Designing a minibinder against Culicoides CSON001462

Our target is CSON001462, a protein from Culicoides biting midges, and the chain we use may be just one domain of it. The site is a largely helical surface with adjoining loops, mixing nonpolar and charged side chains.

Here is the target: MKFLITLSIIVAGVLAGPPPPEMVKIITDCLASSALTATPDEVKDILHMKVPIDSQPKKCFIKCFGEKTFVLDNAGKPNSTFLKSAQLPHCFDKTKMTDAVITECGAKTGATPCDVGFEVGKCLWEKAGNPMESSEEE

And here is our starting binder, 65 residues long: PFPASSANNEALQLTIIYYVFMSPGKMSDEDYEELKQRVRDSDLSEEKKEELLDELERAYRRLNQ

Co-folded model of the target and the binder:
């Protein structure tokens, strides 16, 4: 009974698609939880891995972002159902997001949960990333 | 009071990052025009506005091809 009314509200939000305010909240929440201080330009560079990811706050941010956007599951491993879905973000190349890549990237390890999430995310980005001509074309 | 703060400017820039990085589909004309207007109405420098408008246009073209 109590959850049926709230489910109707949630479904309506999902049908409206992922609104920009929700993505802003994901990023701001992950900056706070990882204790990372970054400007929007720095966030962009971190997510595209254009800068060294050489600190725990940066790694924790990447783990948090991946989990909140469903790229990673709750264990910090590749979310294969989402990664194979039609909802895969255009930053990934669907033709490169194969079962072999998901299995390989899921085997990444690290000293902390943030290191694991970072290594998995880095692997997925390196093997199946599709940077949409953001600034790399010469 | 509505602040001319960096928080509003940051939210706008993060919204544009969403369309460049995480959007699974096309950017609607309504979203595109709204974001352009938010950039124009912001208190960012003219150089930064031009940069963001250029990034937004590139994202719009690529997402709608």
């Amino acid at each position: 009974m109590k959850f049926l009314i709230t489910l109707s509200i949630i479904v309506a939000g999902v049908l409206a698609g992922p609104p920009p305010p929700e993505m802003v909240k994901i990023i701001t929440d992950c900056l706070a939880s990882s204790a990372l201080t970054a400007t929007p330009d720095e966030v962009k560079d971190i997510l595209h891995m254009k800068v060294p990811i050489d600190s725990q706050p940066k790694k924790c941010f990447i783990k948090c972002f991946g989990e909140k956007t469903f790229v990673l599951d709750n264990a910090g491993k590749p979310n294969s159902t989402f990664l194979k879905s039609a909802q895969l973000p255009h930053c990934f190349d669907k033709t490169k997001m194969t079962d072999a890549v998901i299995t390989e990237c899921g085997a990444k390890t690290g000293a902390t949960p943030c290191d694991v999430g970072f290594e998995v995310g880095k692997c997925l980005w390196e093997k199946a990333g599709n940077p949409m001509e953001s600034s790399e074309e010469e | 009071p509505f602040p001319a703060s960096s928080a509003n400017n940051e939210a706008l820039q993060l919204t544009i990052i969403y369309y460049v990085f995480m959007s699974p589909g096309k950017m609607s004309d309504e979203d595109y025009e709204e974001l352009k207007q938010r950039v124009r109405d912001s208190d960012l420098s003219e150089e930064k506005k031009e940069e963001l408008l250029d990034e937004l246009e590139r994202a719009y073209r690529r997402l709608n091809q």

Every structure and binding outcome you will meet is a computer prediction, and none comes from an experiment.

The binder's first helix lies across target Pro20, Met23, Val24, Ile27 and Pro40 and reaches Phe65 and Trp125. The loop after it meets target Gln87 and His90, while the third helix faces target Asp41, Lys44 and His90. A script makes each candidate by mutating the working design, our best so far. All mutations are in the binder.

1. We begin with Pro24→Asn + Lys48→Leu. Pro24 rests on target Gln87, its backbone hydrogen-bonded to His90, and Lys48 forms a salt bridge with target Asp41. There is reason to expect weaker binding from this pair. No reliable pose emerges, so we can only infer why: asparagine lacks proline's rigidity, and leucine cannot pair with an acid.

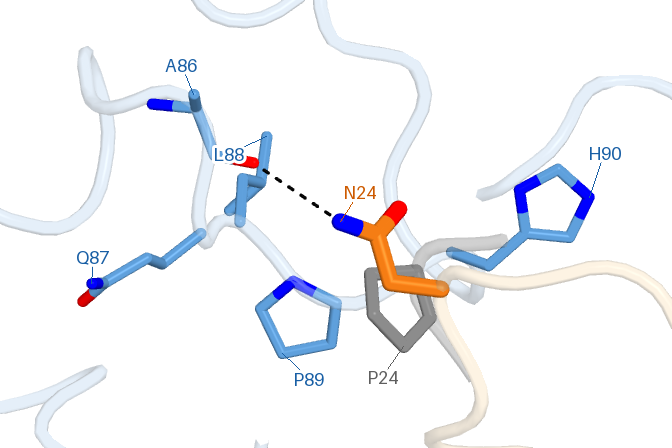
Pro24→Asn beside target Gln87 and His90, with the old side chain gray, the new one orange and target residues blue. These views use one predicted model apiece and draw its polar contacts as dashes; a bond that most other predictions lack is treated as absent in the text.

2. Next comes Glu10→Met + Pro24→Glu, replacing the residues that touch target Pro40 and the Gln87 and His90 loop, respectively. The binder's predicted grip loosens, and its placement is uncertain. Both candidates so far remove Pro24, which hints that its ring usefully stiffens the binder's loop.

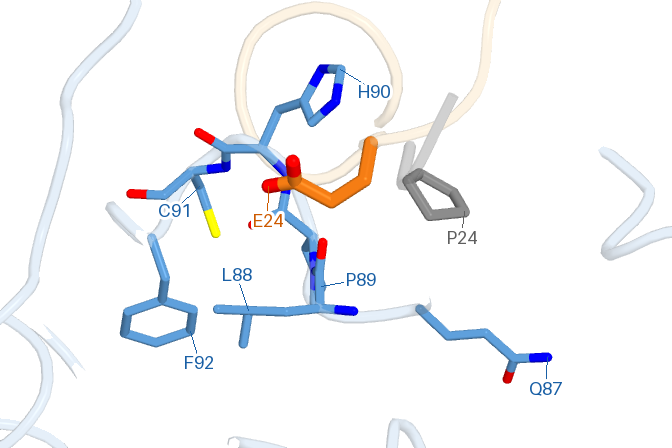
Pro24→Glu near target Gln87 and His90, with the variant laid onto the earlier pose.

3. Now take Ile17→Met + Lys48→Glu. Ile17 lies against target Lys44, and Lys48 pairs with Asp41. Relative to the working design, computed binding deteriorates, with no dependable pose. Glutamate would put a negative charge opposite target Asp41, a plausible cause, although we cannot separate it from the methionine.

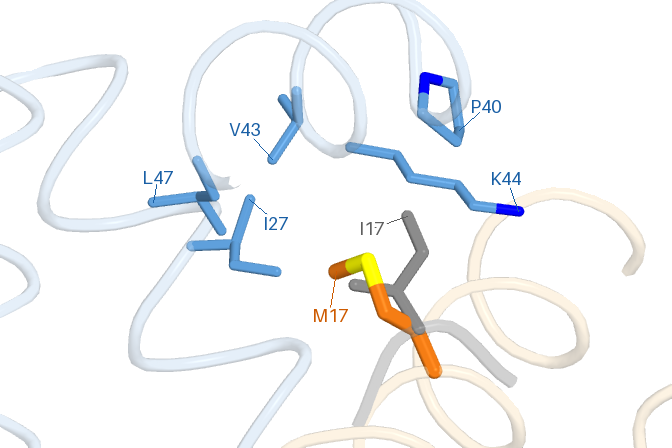
Ile17→Met among target Ile27, Lys44 and Leu47.

4. In Ile17→Val + Met22→Arg, we change the contact with target Lys44 and the methionine nestled among target Met23, Phe65, Thr69 and Pro89. This variant is predicted to bind less avidly than the working design. We have no trustworthy structure, but arginine would bring charge into mostly nonpolar surroundings, and valine offers less packing surface.

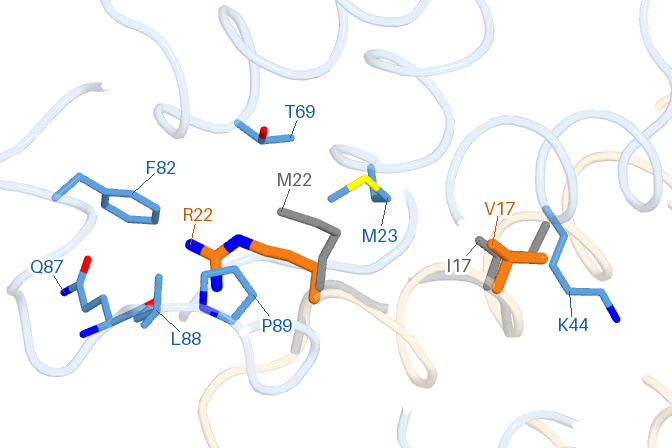
Met22→Arg + Ile17→Val near target Met23, Lys44 and Pro89, laid onto the earlier pose.

5. Consider Gln13→Ser + Leu63→Phe. Gln13 leans on target Pro40, and Leu63 on target His90. We should expect weaker binding here, and the binder finds no settled position. Serine may be too short to reach, or phenylalanine too bulky to fit.

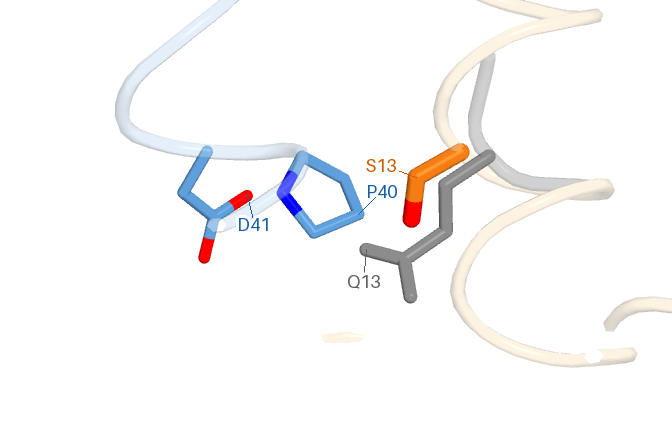
Gln13→Ser beside target Pro40 and Asp41.

6. The binder is altered by Ile17→Leu + Met22→Pro, again at the residues meeting target Lys44 and the patch around Phe65. Its modelled hold slackens, leaving no convincing pose. Proline is the natural suspect, since it lacks methionine's reach and can distort the end of the helix.

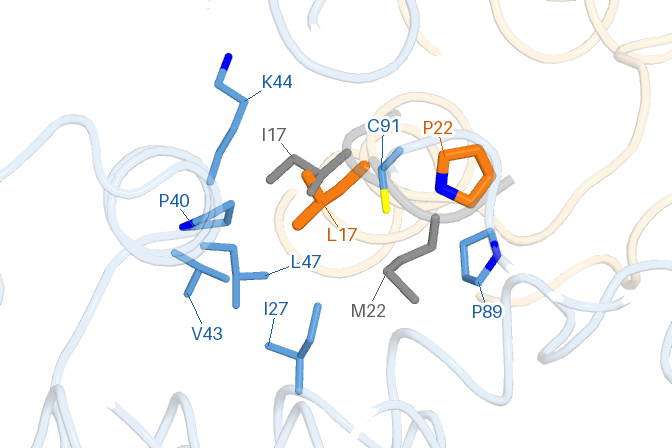
Met22→Pro + Ile17→Leu with target Lys44, Leu47, Pro89 and Cys91.

7. We turn to Glu10→Val + Ser23→Glu. Glu10 touches target Pro40, while Ser23 shares a backbone hydrogen bond with target His90. Predicted binding improves, and this becomes the working design. Val10 still meets Pro40, whereas Glu23 only grazes His90. A nonpolar side chain may suit the proline ring better than an acid, with the methionine of candidate 2 perhaps masked by its partner, but neither mutation is isolated.

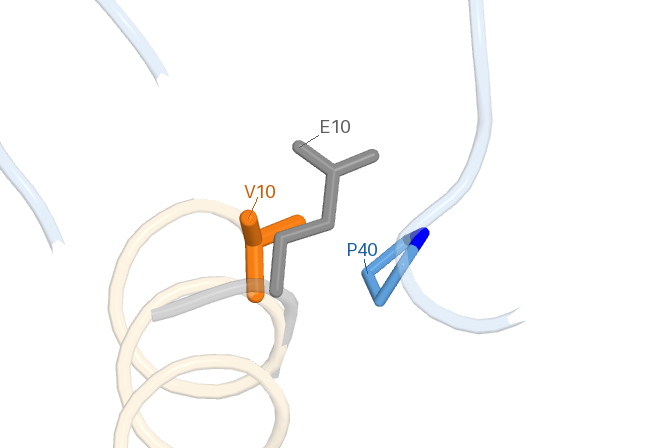
Glu10→Val next to target Pro40.

8. Our next pair is Leu14→Tyr + Arg62→Lys. Leu14 sits against target Val24, Ile27 and Pro40; Arg62 lies on target His90 and forms a salt bridge with Glu133. The variant is predicted to bind more avidly, so we carry both forward. Tyr14 keeps leucine's partners and adds Val43, suggesting that it fills this nonpolar patch more fully. Lys62 stays on His90 and trades the salt bridge for packing on target Met132 and a hydrogen bond to Asn130. Either could contribute.

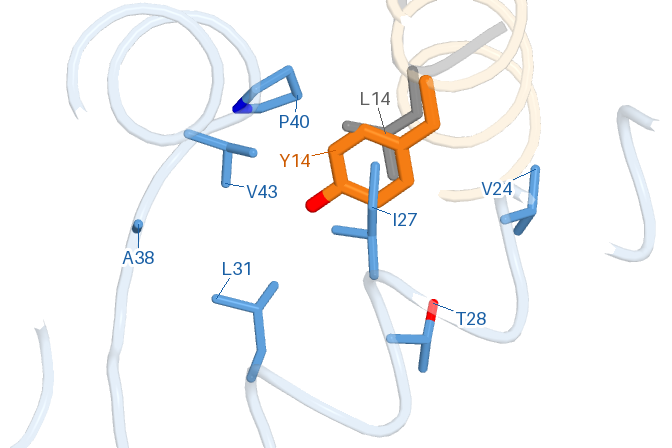
Leu14→Tyr among target Val24, Ile27, Pro40 and Val43.

9. Then we have Arg38→Phe + Lys48→Leu. Arg38, in the second helix, has no lasting target contact, while Lys48 pairs with target Asp41. There is reason to expect much weaker binding, and no clear pose forms. Losing the salt bridge is again a likely cost, though Phe38 could also disturb the binder's own fold.

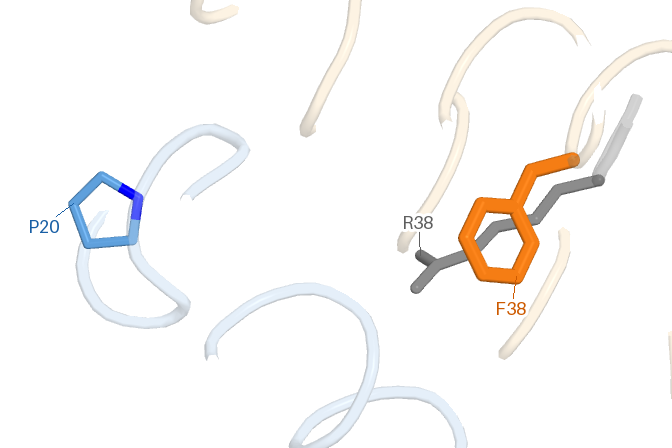
Arg38→Phe with target Pro20.

10. With Tyr18→Ile + Pro24→Tyr, we replace residues resting on target Met23 and Gln87, respectively. The computed grip loosens. The binder shifts: Ile18 meets target Met23 and Ile27, but Tyr24 leaves Gln87 and merely brushes Pro20 and Met23. Binder Phe21 loses its backbone bond to target Cys91, and Leu63 leaves His90. New packing on target Thr28 and Pro40 apparently cannot compensate for slipping off that loop.

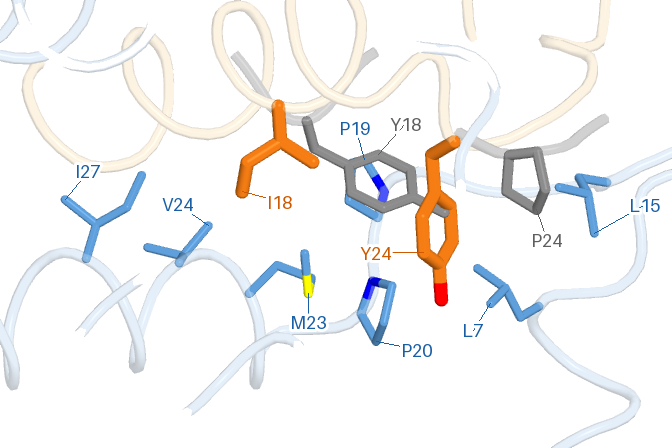
Pro24→Tyr + Tyr18→Ile near target Pro20, Met23 and Ile27, with the old binder laid onto the new pose.

11. Here we try Pro1→Ser + Ile17→Leu. Pro1 makes no steady contact, and Ile17 lies against target Lys44. Modelled binding improves, giving us a new working design. Ser1 also has no steady partner, while Leu17 keeps Lys44 and reaches target Met23. That makes leucine the likelier contributor, perhaps because its branch sits farther from the backbone. It also strengthens our suspicion of the proline in candidate 6.

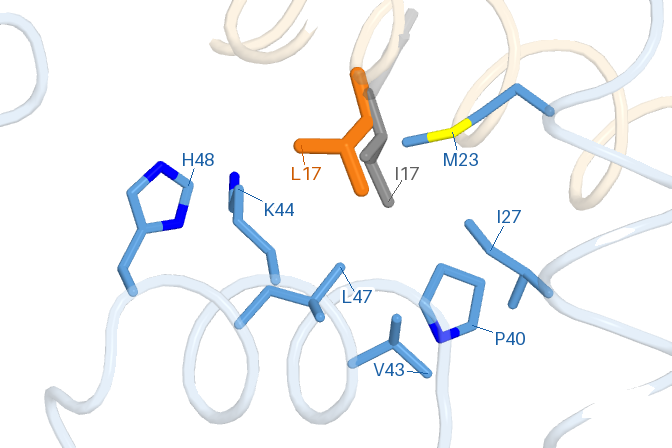
Ile17→Leu with target Met23, Ile27 and Lys44.

12. Now consider Gln13→Phe + Thr15→Asp. Gln13 contacts target Pro40, and Thr15 just skims target Val24. This variant is expected to bind far less avidly. It adopts a different pose, with Phe13 on target Pro20, Glu22 and Met23, and Asp15 against Pro89 and hydrogen-bonded to His90. These new contacts seem a poor exchange for the earlier arrangement.

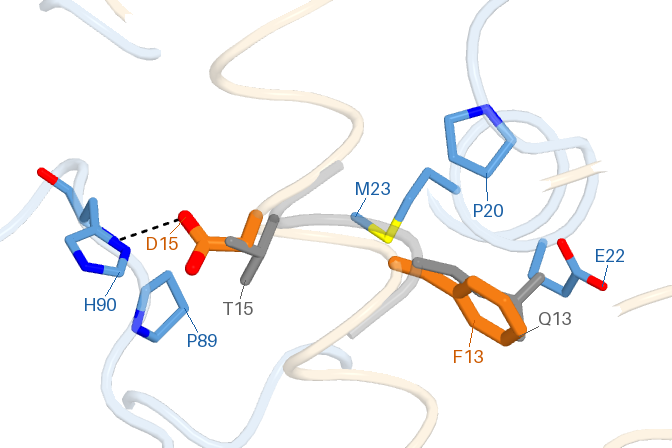
Thr15→Asp + Gln13→Phe near target Pro20, Met23 and His90, with the old binder laid onto the new pose.

13. Next is Phe21→Ile + Glu23→Asp. Phe21 sits among target Leu47, His48, Phe65, Cys91 and Trp125, with a backbone bond to Cys91; Glu23 lightly touches His90. We have reason to expect far weaker binding. Ile21 retains only Leu47 and His48, and binder Leu17, Pro24 and Leu63 lose contacts too. Asp23 gains a backbone bond to target His90 and packs on it and Met132, but that probably cannot replace an aromatic ring filling the pocket.

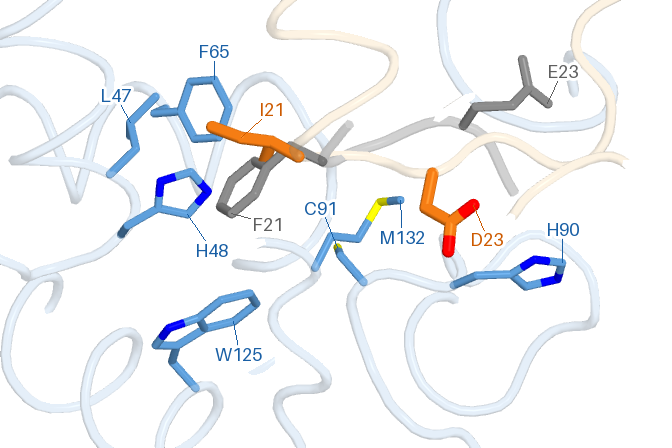
Phe21→Ile + Glu23→Asp among target Leu47, Phe65, His90 and Trp125.

14. We alter the binder by Met22→Phe + Leu63→Ala. Met22 occupies the patch around target Phe65 and bonds to the His90 backbone, while Leu63 rests on His90. The predicted hold weakens. Phe22 adds target Pro18 and Cys91, moving its backbone bond to Cys91, and Glu23 gains hydrogen bonds to His90. However, Ala63 loses its contact, Phe21 its backbone bond, and binder Ala11 and Leu17 some packing. The larger ring may nudge the helix, or the missing leucine may be the cost.

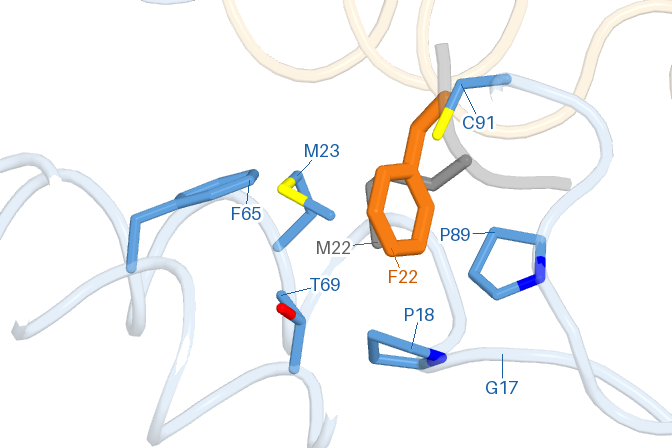
Met22→Phe among target Pro18, Met23, Phe65 and Cys91.

15. Take Phe21→Arg + Glu23→Lys, which changes the ring in the target's Phe65 and Trp125 pocket and the light contact with His90. Against the working design, computed binding declines. Arg21 hydrogen-bonds to target His48 and the backbones of His90 and Cys91, and reaches Met132, but abandons Leu47, Phe65 and Trp125. The Lys23 backbone bonds to His90. Polar contacts appear not to make up for the lost nonpolar packing.

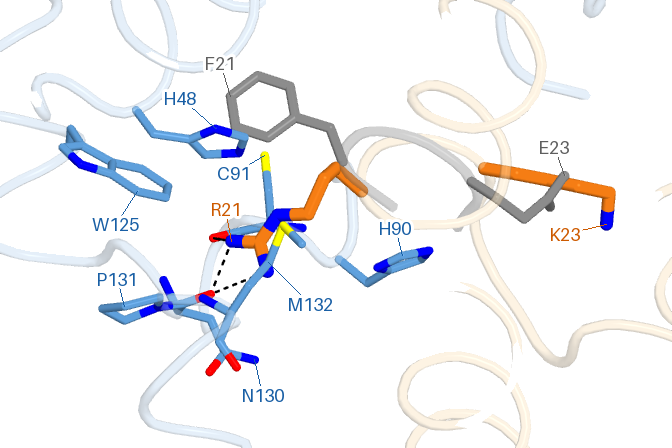
Phe21→Arg + Glu23→Lys near target His48, His90, Cys91 and Trp125.

16. We come to Tyr14→Trp + Leu17→Val. Tyr14 covers target Val24, Ile27, Pro40 and Val43, and Leu17 spans target Met23 and Lys44. The variant is predicted to bind much less avidly, with no credible pose. Tryptophan may overfill its patch, and valine may fall short of Met23.

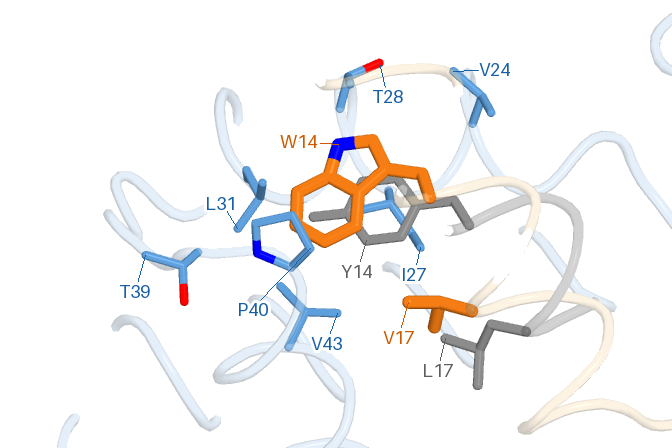
Tyr14→Trp + Leu17→Val near target Val24, Ile27, Pro40 and Val43.

17. In Tyr14→Phe + Lys48→His, we revisit that tyrosine's patch and the lysine that pairs with target Asp41 close to Lys44. There is reason to expect much weaker binding, and the pose is unresolved. Phenylalanine lacks only a hydroxyl, for which we see no hydrogen bond to the target. Suspicion therefore leans toward histidine, shorter than lysine and usually uncharged.

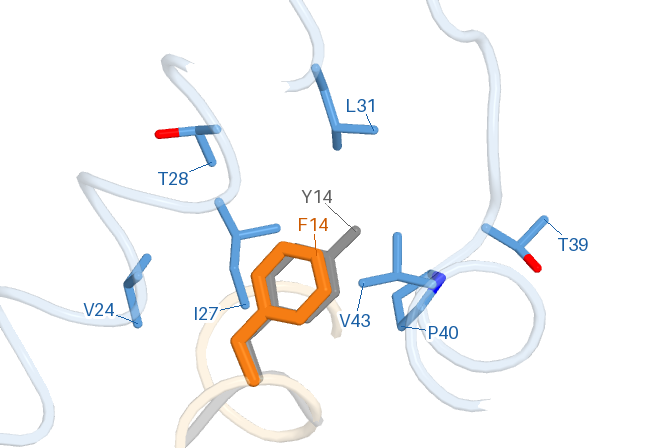
Tyr14→Phe among target Val24, Ile27, Pro40 and Val43.

18. The binder now receives Glu23→Asn + Glu51→Ala. Glu23 grazes target His90; Glu51 forms a salt bridge with target Lys44 while sitting near the like-charged Asp41. The modelled grip loosens sharply. Asn23 hydrogen-bonds to target His90 and the backbones of Ala86 and Leu88, but Ala51 has no steady contact. Binder Met22, Pro24 and Lys62 also lose target Phe65, Gln87 and Met132, respectively. The missing salt bridge, a rearranged loop, or both may be responsible.

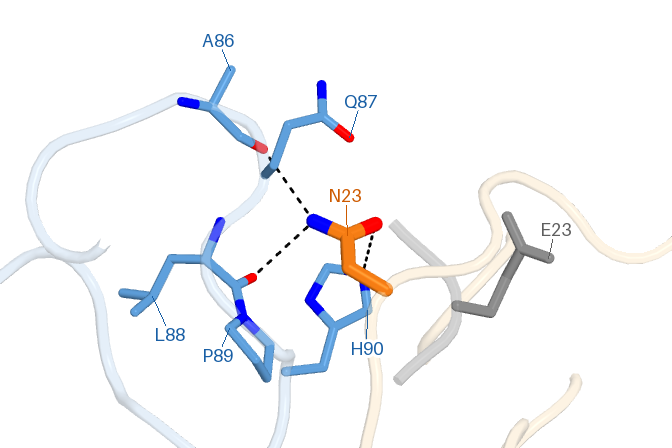
Glu23→Asn near target Ala86, Leu88 and His90, with the old binder laid onto the new pose.

Our best design overall is candidate 11, carrying Pro1→Ser + Glu10→Val + Leu14→Tyr + Ile17→Leu + Ser23→Glu + Arg62→Lys. It is predicted to bind far better than the starting design, with a confidently modelled interface.

Here is its sequence: SFPASSANNVALQYTILYYVFMEPGKMSDEDYEELKQRVRDSDLSEEKKEELLDELERAYRKLNQ

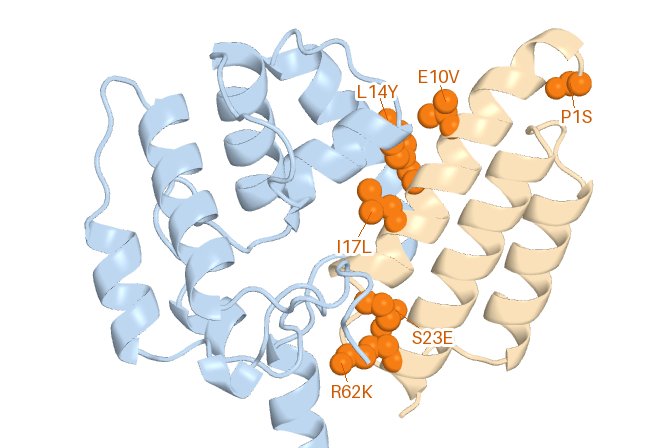
The final complex, with the target pale blue, the binder pale orange and side chains that differ from the start as orange spheres.

So what does this target want? Because the mutations come in pairs, each preference is an inference. The predictions favor a largely nonpolar face on the binder's first helix: Val10 on target Pro40, Tyr14 across Val24, Ile27, Pro40 and Val43, and Leu17 between Met23 and Lys44. They favor aromatic Phe21 in the pocket lined by target Phe65 and Trp125, with flexible, nonpolar Met22 beside it, their backbones bonded to target Cys91 and His90.

Around that core, they favor rigid Pro24 against target Gln87, Leu63 against His90, and complementary charges on the third helix, with Lys48 facing target Asp41 and Glu51 and Glu55 facing Lys44. They argue against charge at binder positions 21 and 22, a shorter side chain at 17, and giving up Pro24 or the salt bridges at 48 and 51. Extra hydrogen bonds to the target's His90 loop do not improve predicted binding when core packing is lost along the way.